# A nanobody interface on a Mut7-C RNase domain

The target is a Mut7-C RNase domain-containing protein from a Poribacteria bacterium. The surface that the nanobody covered brought together the end of a helix, neighboring strands and several loops, mixing hydrophobic and charged side chains.

Target sequence: MLGASDPKFLADENVGKLGRWLRILGYDVAYQSPALDAQLALKALRENRIILTRDREFVERRMVERYLLLASQDPIEQLKQVIQTFHLKLDRNSFFTRCLDCNTAIESVPKAEVQSVVPDYVYRTQDQFHRCPTCNKLFWAGSHTTNFQDWLKRVNGT

Starting nanobody: QVQLVESGGGLVQTGGSLRLSCAASGRTSSIFAIGWFRQAPGKEREFVSSILGYSDSTFYANSVKGRFTISRDNAKNTVYLQMNSLKAEDTAVYYCAAQTVPRSSQRKPSDYNYWGQGTQVTVSS

Computed backbone of the complex, before any changes:
């Protein structure tokens, strides 16, 4: 038995906030809107993704074989369901390793290059910066910390 | 829409080894976990081991940890249970089961939707 691979997901347009939050945790989550149900089903099949949706009609399609129907409209309850069902790890080393908008791995950027584009407090207190190579957004430790920690407390049901 | 066929059971002496196979067919992409259970005469079916279909995570009953190893060959749609250091109390019918409705647990028979026919394992002294 060699190292574990994490599951990959596809989020339906009606659960986009869930998809973004799973990306915060470091999971690979496809999201495509607008898209036809058939296009999403084919993408999930080709890329070996688990579909996350509240739409029963969507999952009744023949091509949809791996899915989770989400019981709640509340994104926090949706995330709890996904974490518990798939035994997802809440590993702090994986947090904020993916762009929330692009699903691409973020890349290290030299600190000197961001001095003029981040708040002075952030520049003085952070040593490591990352950038999405697709959309060029900057990330650093704590860029979502206040809301994320409160959110993580609400999600973490052990 | 999933069929499971176990093989590899038989008679073996205490301390011996067997490898069970569970060949899956049908809609195997819908499988979230494969589990092994066993049932001795007069006892309820008990959890032995399971493996997730979407990751390499494995689980074991305490009674078999260190002696049994579950593994997967995705090319053959087959899950194996390698049973080493067999004891008389391992004597049972062994069943392979598939979870096709995802659940947070893989340890109870009720967590599984499809079952194989079972294969007898007998450990003699």
């Amino acid at each position: 038995m060699l190292g574990a691979s994490d599951p990959k997901f596809l989020a339906d347009e009606n659960v986009g906030k869930l998809g973004r939050w799973l990306r915060i945790l470091g999971y690979d989550v496809a999201y495509q809107s607008p898209a036809l149900d058939a296009q999403l089903a084919l993408k999930a099949l080709r890329e070996n993704r688990i579909i996350l949706t509240r739409d029963r009609e969507f999952v009744e399609r023949r091509m949809v074989e791996r899915y989770l129907l989400l019981a709640s409209q509340d994104p926090i309850e949706q995330l709890k369901q996904v974490i518990q069902t798939f035994h997802l790890k809440l590993d702090r080393n994986s947090f904020f390793t993916r762009c929330l908008d692009c699903n691409t791995a973020i890349e290290s950027v030299p600190k000197a290059e961001v001095q003029s584009v981040v708040p002075d407090y952030v520049y003085r207190t952070q040593d490591q910066f990352h950038r999405c190579p697709t959309c060029n957004k900057l990330f650093w430790a704590g860029s979502h910390t206040t809301n994320f920690q409160d959110w993580l407390k609400r999600v973490n049901g052990t | 829409q999933v069929q499971l066929v176990e093989s590899g059971g038989g008679l073996v002496q205490t301390g011996g080894s067997l490898r069970l196979s569970c060949a899956a067919s049908g809609r195997t992409s819908s499988i979230f976990a494969i589990g092994w259970f066993r049932q001795a005469p007069g006892k309820e079916r008990e959890f032995v081991s399971s493996i997730l279909g979407y990751s390499d995570s494995t689980f074991y009953a305490n009674s078999v940890k260190g002696r049994f190893t579950i593994s997967r060959d995705n090319a053959k749609n087959t899950v194996y249970l390698q049973m080493n250091s067999l004891k008389a109390e391992d004597t049972a019918v062994y069943y392979c089961a598939a979870q096709t409705v995802p659940r947070s647990s893989q340890r109870k028979p009720s967590d599984y939707n499809y079952w194989g026919q079972g294969t007898q394992v007998t450990v003699s002294s």

All structures and effects on binding described here are a prediction model's presumably reasonable estimates, and none was measured. Numbering is sequential along each chain and follows no antibody scheme.

At the start, the binder's first recognition loop, CDR1, lay against target Ile50, Glu65, Arg66 and Phe86. CDR2 reached target Ala4, Pro7, Phe86 and His87, and CDR3 covered Gln84, Phe86 and His87. Each candidate was made by substitution in the best design so far.

## CDR3 at the end of the helix

The first candidate changed binder Ser104 to Arg. The serine rested on target Gln84, and its backbone hydrogen-bonded to His87. The substitution was predicted to be harmful. No reliable pose emerged, though a long, charged side chain may fit poorly here.

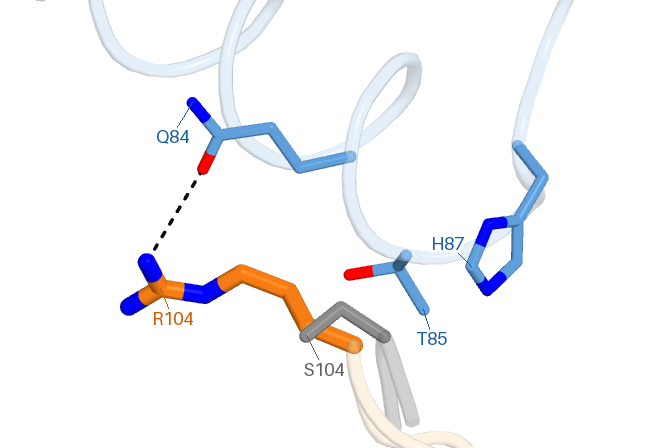
Ser104 to Arg beside target Gln84, Thr85 and His87, with the old side chain gray, the new one orange and target residues blue. Here and below, any dashes link polar atoms that lie close in one sampled model; the text goes by what most predictions agree on, which may be fewer bonds.

Ser104 to Gly removed the same side chain from beside target Gln84. This candidate underperformed badly in silico and could not be placed with confidence. Glycine may have loosened the backbone that bonded to His87.

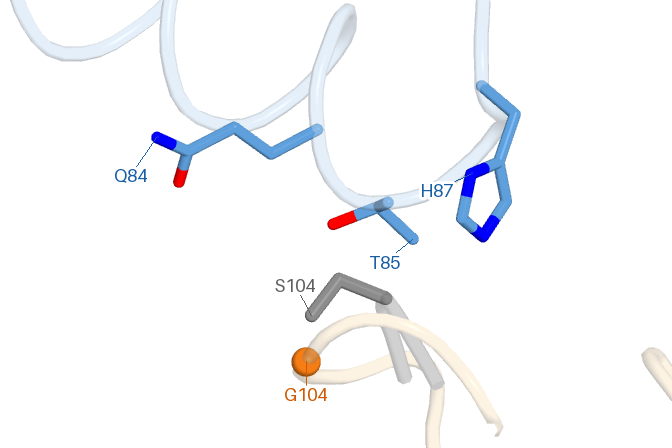
Ser104 to Gly, with target Gln84, Thr85 and His87.

## CDR2 and CDR1 at the charged loop

Gly53 to Ser added a side chain where the binder had no steady target contact. It brought a predicted gain and was carried forward. The serine only grazed target Arg66, and binder Tyr54 lost its hydrogen bond to the Phe86 backbone, so the contacts did not readily explain the gain.

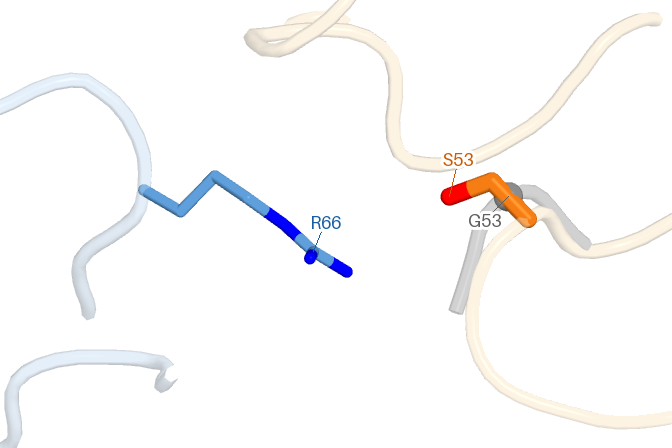
Gly53 to Ser, with target Arg66.

Ser29 to Gly removed a hydroxyl from a binder residue that hydrogen-bonded to target Glu65. The substitution was predicted to be beneficial and joined Ser53 in the best design so far. Glycine just brushed Glu65 and Arg66, but binder Arg27 traded its Glu65 salt bridge for a hydrogen bond to the target's Val64 backbone. Binder Ser53 now bonded to target Arg66, and binder Asp56 met target Ser5. Glycine's backbone freedom may have let the loops settle differently.

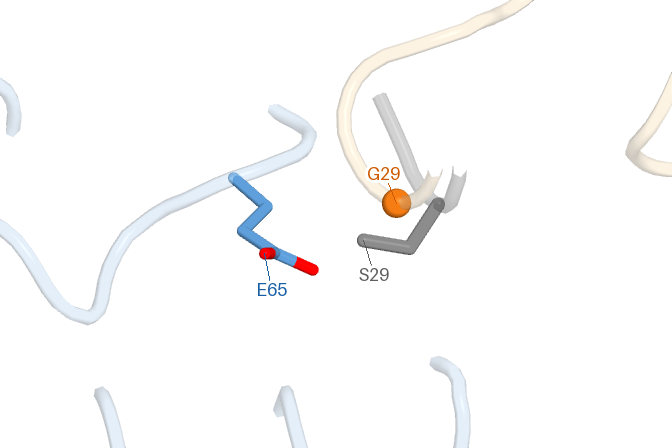
Ser29 to Gly, with target Glu65.

## CDR2 around target Phe86 and His87

Tyr54 to Ile replaced a ring that lay on target Pro7, Ile50 and Phe86. The predicted loss was large. Isoleucine kept Ile50 and Phe86 but missed Pro7, suggesting that it was too short to span the patch.

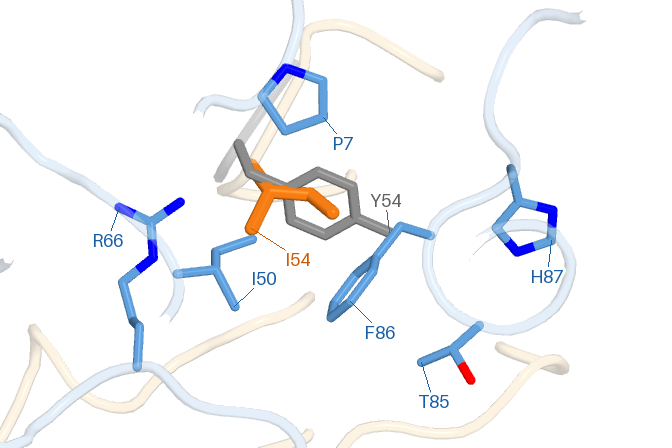
Tyr54 to Ile, with target Pro7, Ile50, Phe86 and their neighbors.

Binder Phe59, in light contact with target His87, was next changed to Leu. This was predicted to be very damaging, and the pose was uncertain. So slight a contact hardly explained the result, although the ring may have supported the binder's own loops.

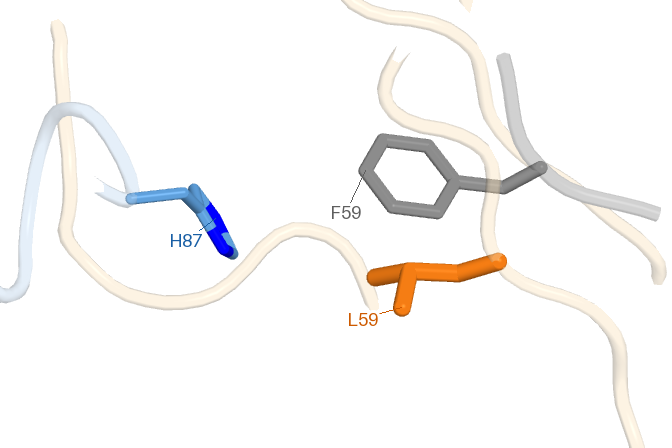
Phe59 to Leu, with target His87.

One candidate combined Ser53 to Asn, Tyr54 to Gln and Ser55 to Thr. The old residues had, respectively, bonded to target Arg66, covered Pro7, Ile50 and Phe86, and brushed Ser5. The combination underperformed severely in silico, with no dependable pose. A polar glutamine on the hydrophobic patch was a plausible cause, but was not tested alone.

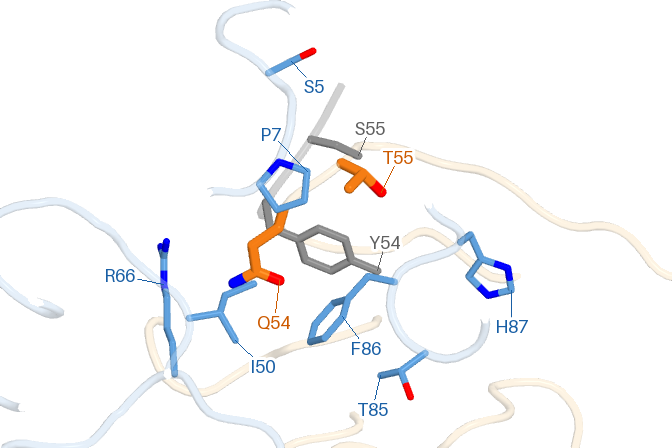
Tyr54 to Gln and Ser55 to Thr, with target residues including Ser5, Pro7, Ile50 and Phe86.

## The CDR1 and CDR3 flanks

Ser30 to Leu enlarged a binder residue that skimmed target Glu65 and Arg66. A large predicted loss followed, and the binder's placement was unresolved. A bulky hydrophobic group may be a poor neighbor for these charged residues.

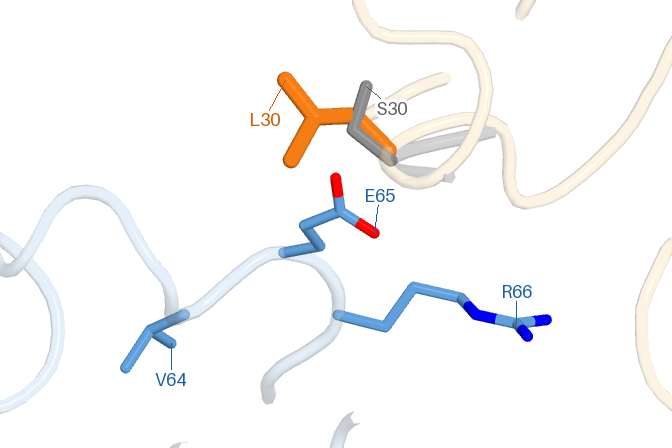
Ser30 to Leu laid onto the earlier pose, with target Val64, Glu65 and Arg66.

Arg27 to Gln, Phe32 to Asp and Ser104 to Leu came together. The arginine had bonded to the backbone of target Arg62 and Val64, the phenylalanine lay against Ile50, Arg66 and Phe86, and the serine's backbone bonded to His87. The set was predicted to be highly deleterious and gave no trustworthy pose. Burying aspartate against hydrophobic residues could be costly, though any of the three may have contributed.

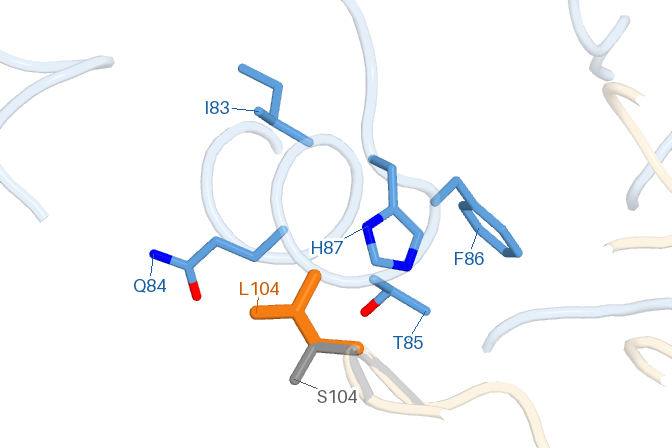
Ser104 to Leu laid onto the earlier pose, with target Ile83 through His87.

Gly29 to Asp put an acid where the binder had lightly touched target Glu65 and Arg66. It was predicted to be very harmful, and no pose was convincing. Repulsion from Glu65 and reduced backbone freedom were both possible reasons.

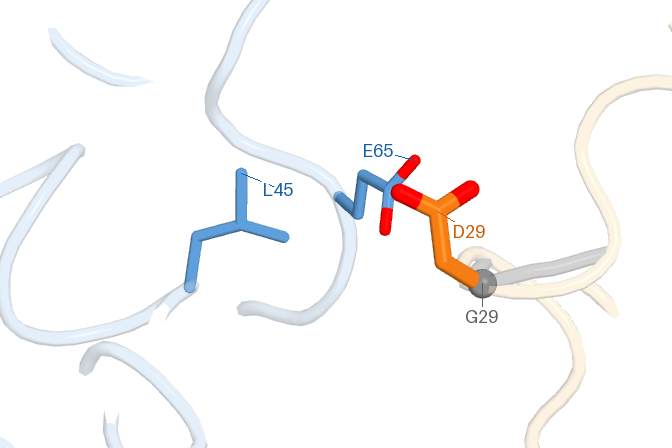
Gly29 to Asp laid onto the earlier pose, with target Leu45 and Glu65.

Pro102 to Leu altered a CDR3 residue that sat on target Phe86. The candidate underperformed by a wide margin in silico. Its contacts could not be established, but leucine may have been too large for the space.

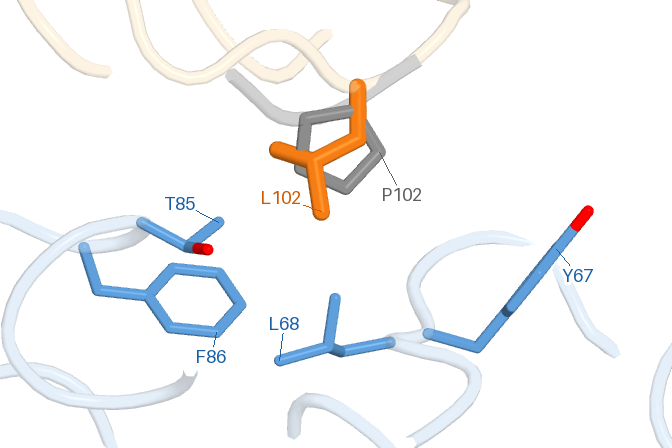
Pro102 to Leu, with target Tyr67, Leu68, Thr85 and Phe86.

Ser104 to Met revisited the residue whose backbone bonded to target His87. The result was a large predicted loss. The binder adopted a different pose, with methionine against target Glu113, Val114, Arg131 and Leu138 and a backbone hydrogen bond to Asn136. The move may reflect a poor fit for long side chains at the original site.

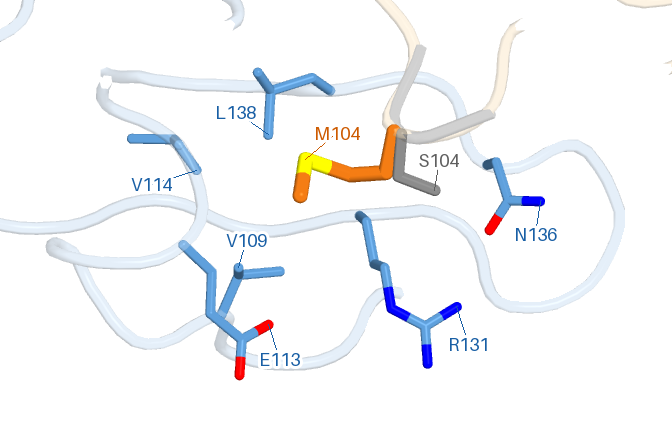
Ser104 to Met with the earlier binder overlaid on this candidate's pose, near target Glu113, Val114, Arg131, Asn136 and Leu138.

Gly29 to Tyr introduced a ring where glycine had grazed target Glu65 and Arg66. It was predicted to be strongly deleterious. Tyrosine contacted target Leu45, Asn48, Glu65 and Arg66 and bonded to the backbone of Ala44 and Arg49, while binder Arg27 regained its salt bridge. However, CDR2 lost its Ser53 bond to Arg66 and its Asp56 contact with Ser5. Accommodating the ring apparently disturbed the fit elsewhere.

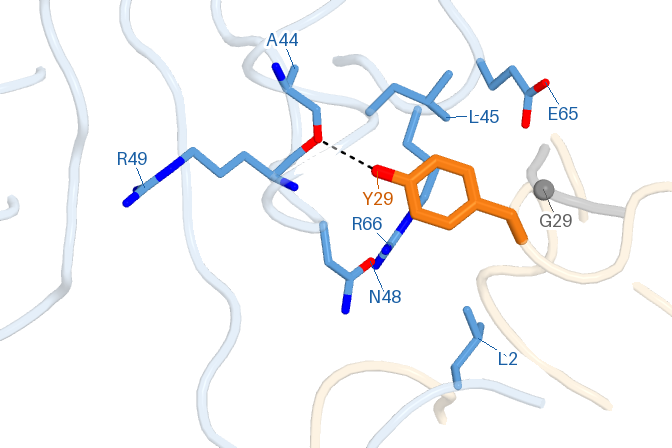
Gly29 to Tyr, with target residues including Ala44, Leu45, Asn48, Arg49, Glu65 and Arg66.

Phe32 to Ser removed the binder ring lying on target Ile50, Arg66 and Phe86. This produced a large predicted loss. Serine scarcely reached Arg66, and the pose shifted, exchanging several polar contacts for others. The new bonds presumably could not replace the lost hydrophobic packing.

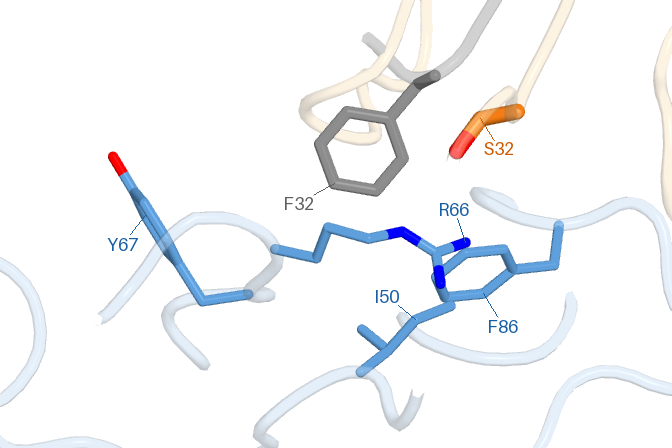
Phe32 to Ser, with target Ile50, Arg66, Tyr67 and Phe86.

## The hydrophobic patch and its rim

Another candidate combined Ser57 to Arg, Pro102 to Ala and Ser104 to Thr. Ser57 had no steady target contact, Pro102 rested on target Phe86, and the Ser104 backbone bonded to target His87. It outperformed the best design so far in silico, and all three substitutions were kept. Arginine brushed His87, alanine retained Phe86, and threonine lay against Gln84 without the backbone bond. Binder Ser30 also settled onto target Glu65. Compact residues may suit the helix end, but no single substitution could be credited.

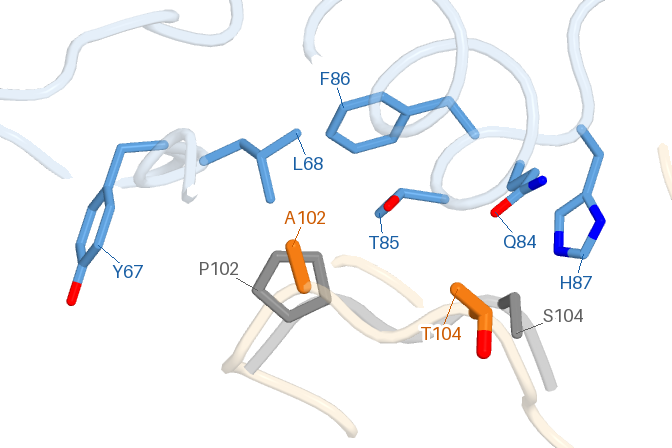
Pro102 to Ala and Ser104 to Thr, with target Tyr67, Leu68 and Gln84 through His87.

Tyr54 to Ile was tried in this new background, where the tyrosine covered target Pro7, Ile50 and Phe86 and bonded to the Thr85 backbone. It was predicted to be damaging. Isoleucine touched Ile50, Arg66 and Phe86, and new hydrogen bonds formed elsewhere, but binder Ser53 lost its bond and binder Gln106 its packing on target His87. The missing Pro7 contact again suggested that the ring's reach mattered.

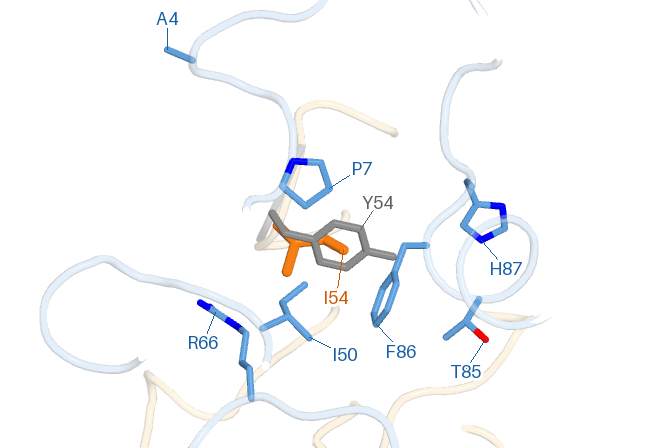
Tyr54 to Ile, with target residues including Pro7, Ile50, Arg66, Thr85 and Phe86.

Gly29 to Ser, Ser53 to Trp and Gln106 to Asn were made together. The glycine had skimmed target Glu65 and Arg66, the serine bonded to Arg66, and the glutamine both lay against and bonded to His87. The predicted loss was large. Binder Ser29 and Arg27 recovered their original bonds to Glu65, but tryptophan found no steady contact and asparagine hardly reached His87. The weakened contacts with Arg66 and His87 may have mattered, though the effects could not be separated.

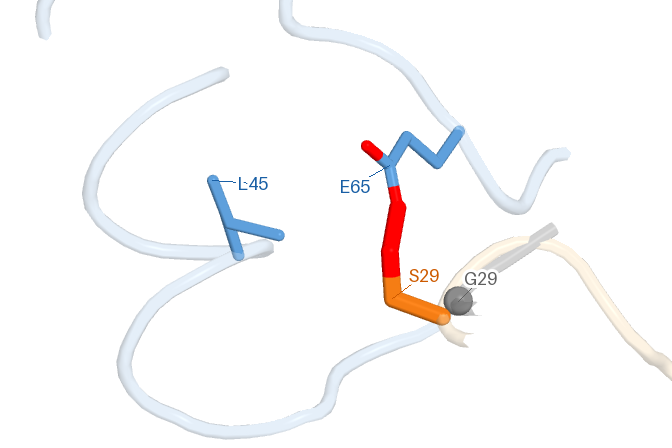
Gly29 to Ser, with target Leu45 and Glu65.

## The whole interface

The best design overall carried Ser29 to Gly, Gly53 to Ser, Ser57 to Arg, Pro102 to Ala and Ser104 to Thr. It far outperformed the starting nanobody in silico, and its interface was predicted with confidence.

Final nanobody: QVQLVESGGGLVQTGGSLRLSCAASGRTGSIFAIGWFRQAPGKEREFVSSILSYSDRTFYANSVKGRFTISRDNAKNTVYLQMNSLKAEDTAVYYCAAQTVARTSQRKPSDYNYWGQGTQVTVSS

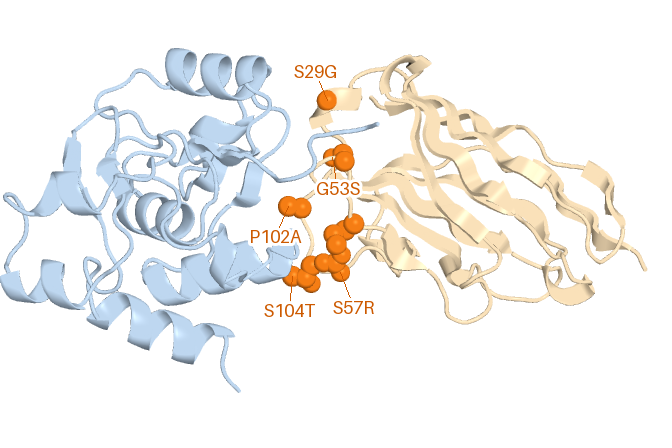
The final complex, with the target pale blue, the binder pale orange and side chains that differ from the start as orange spheres.

The predictions favored aromatic residues at binder positions 32 and 54, covering target Ile50 and Phe86, with Tyr54 extending to Pro7. Around them, they favored binder Ser53 bonding to target Arg66, and binder Phe59 and Gln106 against target His87, although Gln106 was never varied alone. Glycine was preferred at binder position 29 and serine over leucine at 30. Compact side chains suited positions 102 (proline or alanine) and 104 (serine or threonine).

The predictions argued against replacing the binder's rings at 32, 54 or 59, adding bulk at 29, 30 or 102, placing an acid at 29, or using glycine or a long side chain at 104. Added contacts near target Glu65, even a salt bridge, brought no predicted gain when the hydrophobic packing or the bond to Arg66 was lost with them.